Scientist: The target is a metallo-beta-lactamase domain-containing protein from Actinomycetes: MTSTLIHGERDAALVDPPFTHDQIAEVGDWIEASGKRLRYVYVTHGHGDHWFGTGELLKRFPGATVYATEGTITVMREQATTGRAQLWDKQWPGLIPDSPVLAEPVPADGFELEGDVLRAVETGHTDTDHTTVLHVPSTGLVIAGDVAYNGVHQYFLEGADGGLDALDQVEALDPTAVVAGHKNTALPDSPAVLDQTRRYLRDVAELLDTCSNARDFFDEMLRRHPDRLNPGPVWYGAVALLGE

The binder starts as this nanobody: QVQLVESGGGLVQPGGSLRLSCAASGFIFSESDMNWVRQPPGKGLEWVSGIMGVIGYKTYADSVEGRFTIIRDNDKKMVYLQMTSLKTEDTAVYYCAVDLDEMGGFGRDPSDLYSEGQGTQVTVSS

Here is the predicted structure of the unmutated complex.
């Protein structure tokens, strides 16, 4: 998953901090090396891998405010309680900080970093409820979270429709740069990733109609998208939607 | 506790072969995506190969495809990297890593991988 540092001359905002002790320590070092004062942390959606490191960050940068939309905060609470017990701590015992910090509700008009507005945009249900993107209108930057996937296979556990609707909303912002939540780091943060994500999801929708089993779906998606990394999401989506 | 222990490195001539091993413990190994990454002298980490949990789908960096084979043994909780036709450019410390993504691998981004071992040195020289 991608963490993004937006900064001006003195101040910075971090979008989607990572979730393990080691990862958040590396991000903290990165912020210190920038020489910027961390003012804000923004969380695009409630999956724990995008915010469980917030407690460690705030110990290190106590002046920062954590923002998310109210819908995202509802998902964050679920992830920090039942999600920790049933999934995160079971899978990765000892790796995740004990005391993540929940977000405060982001202002409806956005928040300012050195005079530039950062605005939360609700994009609806994708693989989770209350997905958002962060928009910087002055530069045309969109931090898309899991609405966009750049050069990697993507999650579609509930099908393609939610993701296609979310892409319509991001395209309406007319961005000049898009940072995907998951990406091949060799690829640029081009707005072309929106059209590429859309074409991927259209293939998902087509193959759900034409394939009768998960293995045929998986094999055909990989054949159509040979340059995308990380095929695991294709298998889990195929099983969720077609059965084993 | 999540533990990964690499072994099997050594000195080998160009064109030679070597098999690396990784012993894993402290997590659900059979459902986890396992990877090999390497650090060449004076360079950053680069991803080498991955193998999915569950169905065992294998992926390789372009530079090693056709020469390296990743293998998993879920009963022994082991991952192997079978290396053949070794080149001097393969000289590196090799690390075993587990993908932290709960639903499957983002193997080509080292920032999503967990590695904690000392690694194992592979040196290819005449």
């Amino acid at each position: 998953m991608t963490s993004t540092l937006i900064h001006g001359e003195r101040d910075a905002a971090l979008v989607d901090p990572p979730f393990t002790h080691d990862q958040i320590a590396e991000v903290g070092d990165w912020i210190e090396a920038s020489g910027k004062r961390l003012r804000y942390v923004y969380v695009t959606h409630g999956h724990g891998d995008h915010w469980f490191g917030t407690g460690e960050l705030l110990k290190r940068f106590p002046g920062a405010t954590v923002y998310a939309t109210e819908g995202t905060i509802t998902v964050m609470r679920e992830q920090a309680t039942t999600g920790r017990a049933q999934l995160w701590d079971k899978q990765w015992p000892g790796l995740i900080p004990d005391s993540p910090v929940l977000a405060e509700p982001v202002p409806a008009d956005g928040f300012e970093l050195e005079g530039d507005v950062l605005r939360a945009v609700e994009t609806g249900h994708t693989d989770t409820d209350h997905t958002t993107v962060l928009h910087v209108p002055s530069t045309g930057l969109v931090i898309a979270g899991d609405v966009a996937y750049n050069g990697v296979h993507q999650y579609f556990l509930e099908g393609a429709d939610g993701g296609l609707d979310a892409l319509d909303q991001v395209e309406a912002l007319d961005p000049t740069a898009v940072v995907a939540g998951h990406k091949n780091t060799a690829l640029p943060d081009s707005p072309a990733v929106l059209d590429q994500t859309r074409r991927y999801l259209r293939d998902v929708a087509e193959l759900l109609d034409t394939c009768s089993n998960a293995r045929d779906f998986f094999d055909e998606m990989l054949r159509r998208h040979p340059d995308r990394l990380n095929p695991g999401p294709v298998w889990y989506g195929a099983v969720a939607l077609l059965g084993e | 506790q999540v533990q990964l222990v690499e072994s099997g490195g050594g000195l080998v001539q160009p064109g030679g072969s070597l098999r690396l091993s990784c012993a894993a413990s402290g997590f659900i190994f059979s459902e986890s995506d396992m990877n090999w990454v390497r650090q060449p002298p004076g360079k950053g980490l680069e991803w080498v190969s991955g193998i999915m949990g569950v169905i065992g789908y294998k992926t390789y960096a372009d530079s090693v495809e056709g020469r390296f084979t990743i293998i998993r043994d879920n009963d022994k909780k082991m991952v192997y990297l079978q290396m053949t036709s070794l080149k001097t450019e393969d000289t590196a410390v090799y690390y075993c890593a587990v993908d932290l993504d709960e639903m499957g691998g983002f193997g080509r981004d080292p920032s999503d991988l967990y590695s904690e071992g000392q690694g194992t040195q592979v040196t290819v020289s005449s």

How does it sit?

Colleague: Numbering each chain sequentially, without an antibody scheme, binder Phe27, Val98 and Leu100 gather around target Trp92. Binder Ile55 and Tyr57 cover a helical patch around target Phe218, while the nanobody's long third loop reaches target Tyr155 and Asn230. These structures and all the binding effects are computed, not measured.

Scientist: Each trial alters the best binder so far, the reference. Are tryptophan in place of Ile55 and serine in place of Phe106 tolerated?

Colleague: No, predicted affinity drops. Ile55 lies against target Phe218 and Trp235, and Phe106 against target Asn230, but the variant cannot be placed reliably. Crowding at 55 or lost nonpolar surface at 106 could be responsible.

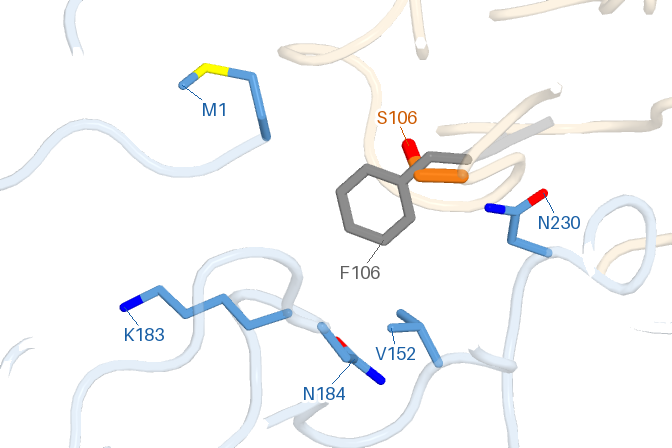
Serine (orange) in place of binder Phe106 (gray), with target residues including Val152 and Asn230 in blue. In every panel, a dashed line is a polar contact in that particular model; the text counts only contacts that most of the models share.

Scientist: Should I prioritize proline in place of Glu102 with serine in place of Gly107?

Colleague: Yes, predicted binding rises, making this the reference. Pro102 keeps the contact with target Leu87 and adds neighboring Trp88, while position 107 loses its backbone hydrogen bond to target Asn230. Proline may suit that greasy patch better than charged glutamate, though neither substitution is tested alone.

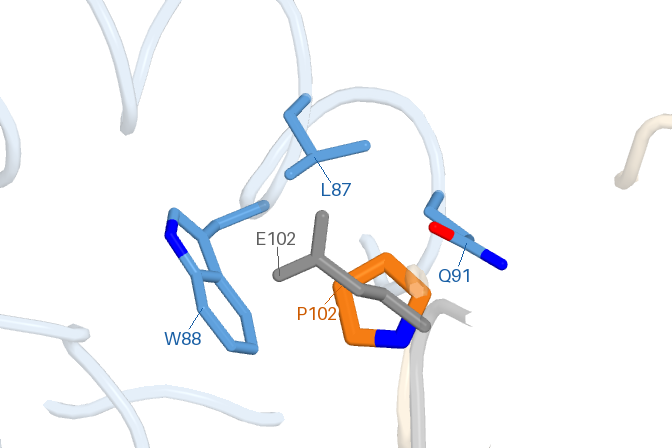
Proline in place of binder Glu102, with target Leu87, Trp88 and Gln91.

Scientist: My labmates disagree over phenylalanine in place of Leu100 with methionine in place of Arg108. What is your opinion?

Colleague: Predicted binding is far poorer, with no dependable pose. Leu100 nestles among target Phe19, Thr20 and Trp92, where a rigid ring may not fit. Replacing Arg108 could also disturb its contacts with target Leu229 and Asn230.

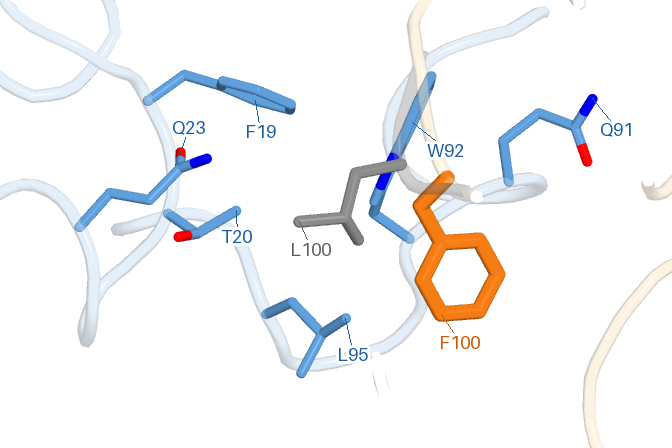
Phenylalanine in place of binder Leu100, with target Phe19, Thr20 and Trp92.

Scientist: Pick the word for isoleucine in place of Tyr57: stronger or weaker?

Colleague: Weaker, by a large predicted margin. Tyr57 spans target Phe218, Leu222 and Pro231, and this substitution alone leaves the binder's placement uncertain. The shorter, branched isoleucine probably cannot cover that surface as a ring does.

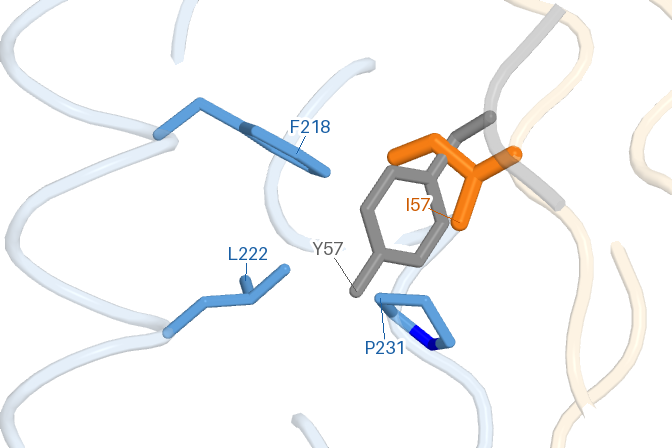
Isoleucine in place of binder Tyr57, with target Phe218, Leu222 and Pro231.

Scientist: Is leucine in place of Asp99 tolerated?

Colleague: Yes, with modelled affinity about unchanged, so the reference stays. Either residue only grazes target Trp92, and leucine also brushes target Asn230. Contacts gained and lost elsewhere may cancel out.

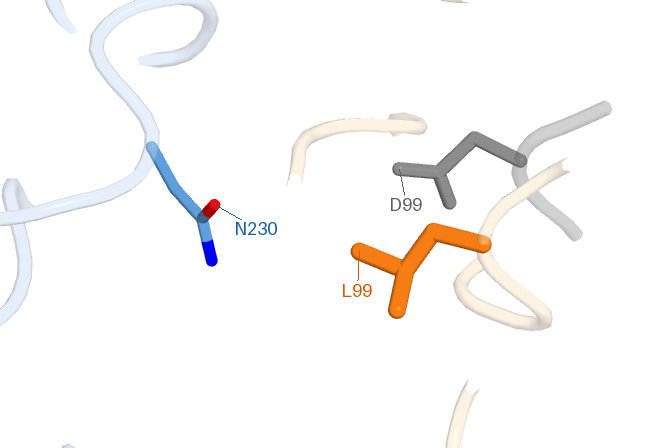
Leucine in place of binder Asp99, with target Asn230.

Scientist: Does alanine in place of Asp33 deserve priority?

Colleague: Yes, expected binding improves, and the substitution is carried forward. Neither residue holds a steady contact with the target, and target Pro231 merely trades binder Thr59 for Met52. The contacts do not explain the gain.

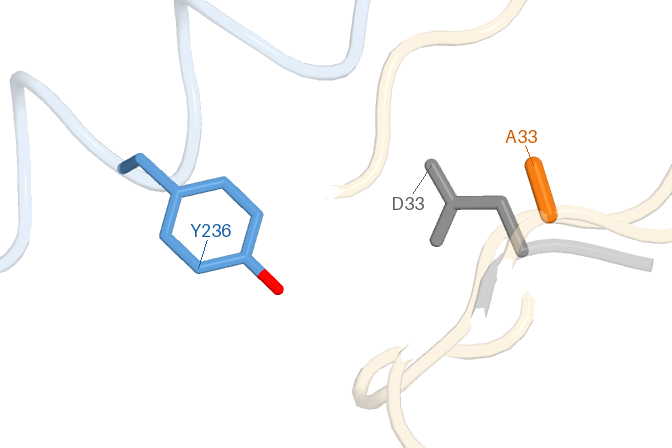
Alanine in place of binder Asp33, with target Tyr236.

Scientist: I would value your opinion on lysine in place of Ile28 with tyrosine in place of Ser32. How does that compare?

Colleague: It is predicted to bind far more poorly, and its pose is unresolved. Ser32 hydrogen-bonds to target Gln91, while Ile28 skims target Lys90 and Gln91. Tyrosine might crowd that bond, or the new lysine might repel target Lys90.

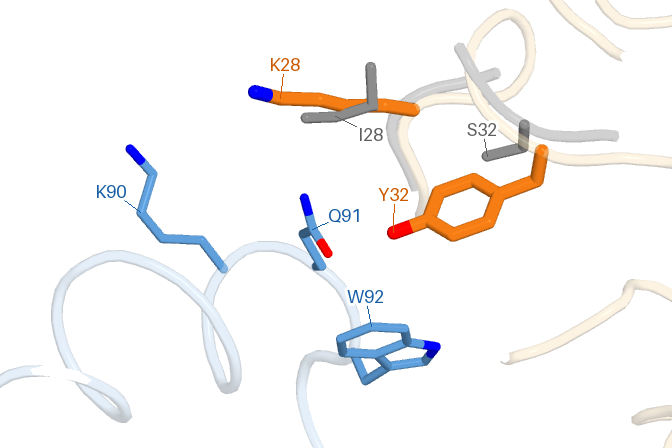
Lysine in place of binder Ile28 and tyrosine in place of Ser32, with target Lys90, Gln91 and Trp92.

Scientist: Stronger or weaker with threonine in place of Ile28 and proline in place of Ile55?

Colleague: Neither; predicted binding is about equal, so neither is kept. Position 28 stays peripheral, and proline meets target Phe218 and Trp235 as isoleucine does, suggesting a compact nonpolar residue suffices.

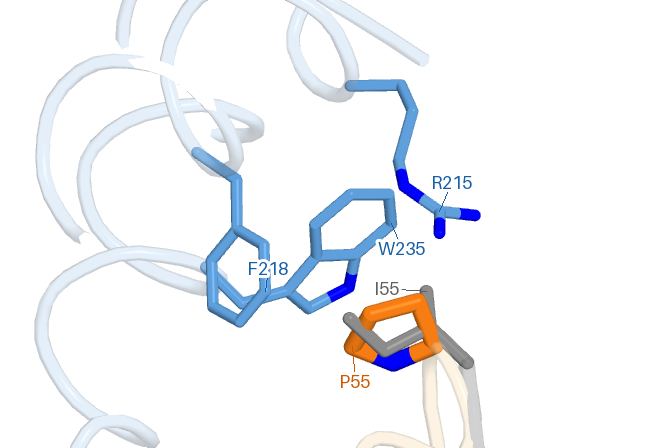
Proline in place of binder Ile55, with target Arg215, Phe218 and Trp235.

Scientist: Does the binder tolerate leucine in place of Val54 with arginine in place of Ser107?

Colleague: No, computed affinity falls sharply. Glancing contacts become closer ones, Leu54 with target Tyr236 and Arg107 with target Asn230, but binder Ser111 loses its backbone hydrogen bond to target Gln23. The added bulk may displace the long loop.

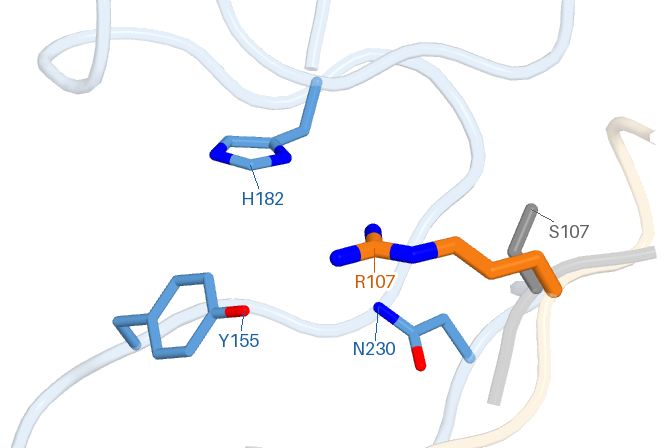
Arginine in place of binder Ser107, with target Tyr155, His182 and Asn230.

Scientist: Would you prioritize asparagine in place of Leu100 with leucine in place of Ser111?

Colleague: No, predicted binding falls steeply, and no trustworthy pose emerges. Polar asparagine seems a poor substitute for leucine against target Phe19 and Trp92. Replacing Ser111 may also upset its backbone bond to target Gln23.

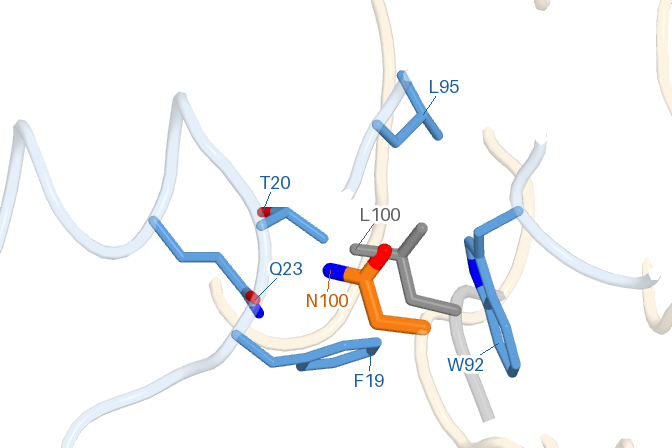
Asparagine in place of binder Leu100, with target Phe19, Gln23 and Trp92.

Scientist: A labmate asks how leucine in place of Met103 with isoleucine in place of Gly105 compares. Your view?

Colleague: It is expected to bind more poorly than the reference. Leu103 keeps target Tyr155 and adds Tyr236, and Ile105 rests on target Gly232 and Pro233, where glycine makes only light contact. Binder Met52 loses target Phe218, however, so perhaps the new packing shifts the fit elsewhere.

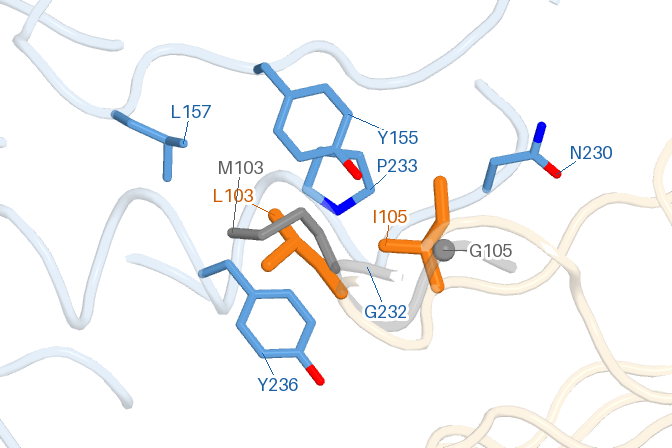
Leucine in place of binder Met103 and isoleucine in place of Gly105, with target Tyr155, Gly232, Pro233 and Tyr236.

Scientist: Which word fits tyrosine in place of Met103 with leucine in place of Phe106: stronger or weaker?

Colleague: Much stronger, by prediction, and this becomes the reference. Where Met103 reaches only target Tyr155, tyrosine also meets target Leu157 and Tyr236. Leu106 retains a backbone bond with target Asn230 and contact with Pro231. A ring plausibly suits the aromatic surroundings of 103, but the gain belongs to the pair.

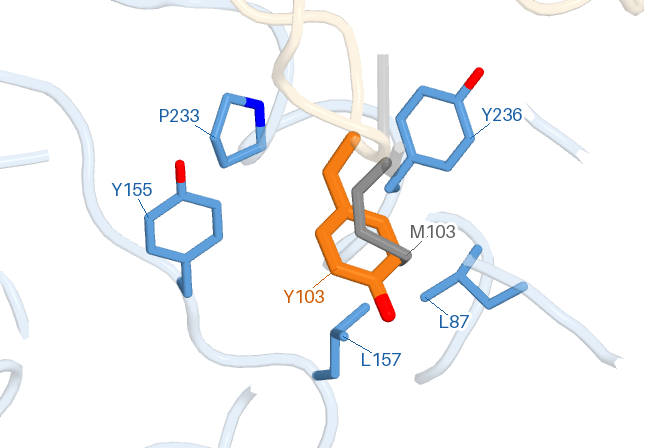
Tyrosine in place of binder Met103, with target Tyr155, Leu157 and Tyr236.

Scientist: Is proline in place of Ile55 tolerated on its own?

Colleague: Yes, predicted affinity is about the same, and the reference keeps isoleucine. Both residues lean on target Phe218 and Trp235, and with proline, binder Val54 also meets that tryptophan.

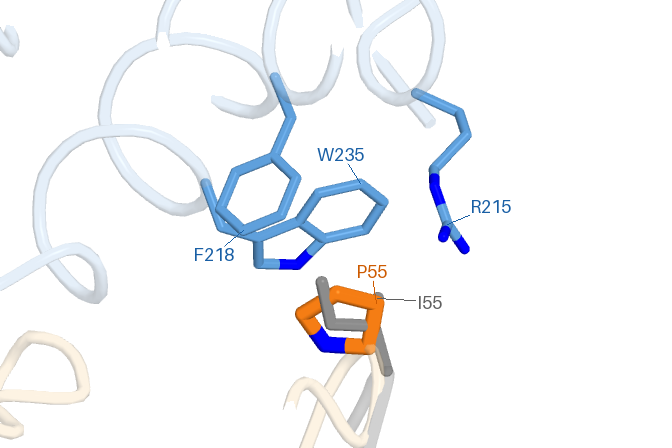
Proline in place of binder Ile55, with target Phe218 and Trp235.

Scientist: Should I prioritize alanine in place of Gly104 with phenylalanine in place of Ser107?

Colleague: No, modelled binding is far weaker. Position 104 still just brushes target Gly232 and Tyr236, and Phe107 adds target Val152 to Asn230. Contacts around target Trp92 rearrange, though, hinting that one or both larger residues strain the loop.

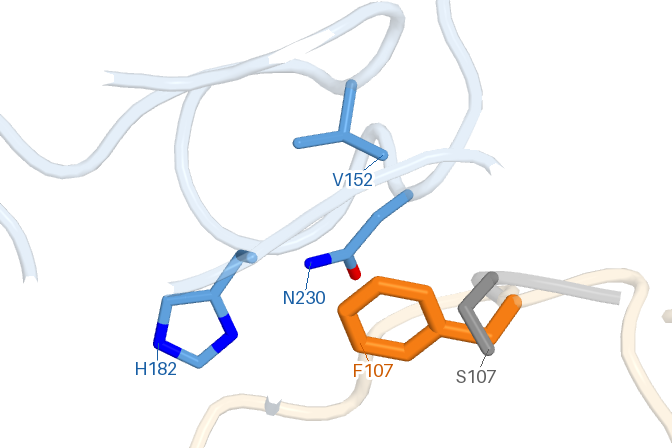
Phenylalanine in place of binder Ser107, with target Val152, His182 and Asn230.

Scientist: What would you tell a labmate weighing asparagine in place of Met52 with leucine in place of Asp109?

Colleague: That predicted binding is far poorer. Met52 fits against target Phe218, Gly232 and Trp235, whereas asparagine scarcely reaches that glycine. Position 109 stays marginal near target Thr185, so lost hydrophobic packing at 52 seems the likelier cause, though it is not isolated.

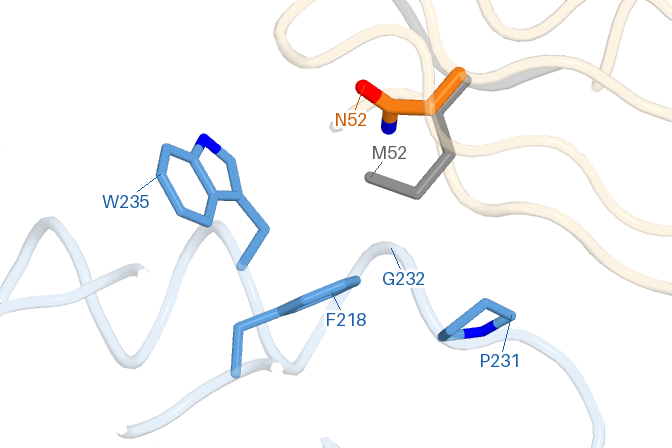
Asparagine in place of binder Met52, with target Phe218, Gly232 and Trp235.

Scientist: Which design ranks highest?

Colleague: The one carrying Ala33, Pro102, Tyr103, Leu106 and Ser107, predicted to bind far better than the start, with a confidently modelled interface: QVQLVESGGGLVQPGGSLRLSCAASGFIFSESAMNWVRQPPGKGLEWVSGIMGVIGYKTYADSVEGRFTIIRDNDKKMVYLQMTSLKTEDTAVYYCAVDLDPYGGLSRDPSDLYSEGQGTQVTVSS

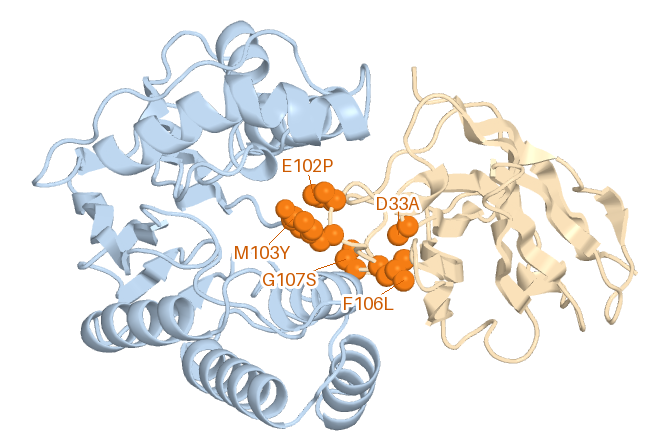
The final complex, with the target pale blue, the binder pale orange and substituted side chains as orange spheres.

Scientist: So what does this target want?

Colleague: The predictions favor well-fitted nonpolar side chains on its aromatic patches. Binder Leu100 and Pro102 serve the surface around target Trp88 and Trp92. Binder Met52, a compact residue at 55 and the ring of Tyr57 cover the patch around target Phe218, while binder Tyr103 meets target Tyr155 and Tyr236. The favored design also has alanine at 33, and hydrogen bonds from binder Ser32 to target Gln91 and from the binder's Leu106 backbone to target Asn230.

The predictions argue against isoleucine at binder position 57. Less certainly, since those substitutions come in pairs, they disfavor polar residues at 52 and 100, and added bulk at 32, 55, 100, 104, 105 or 107.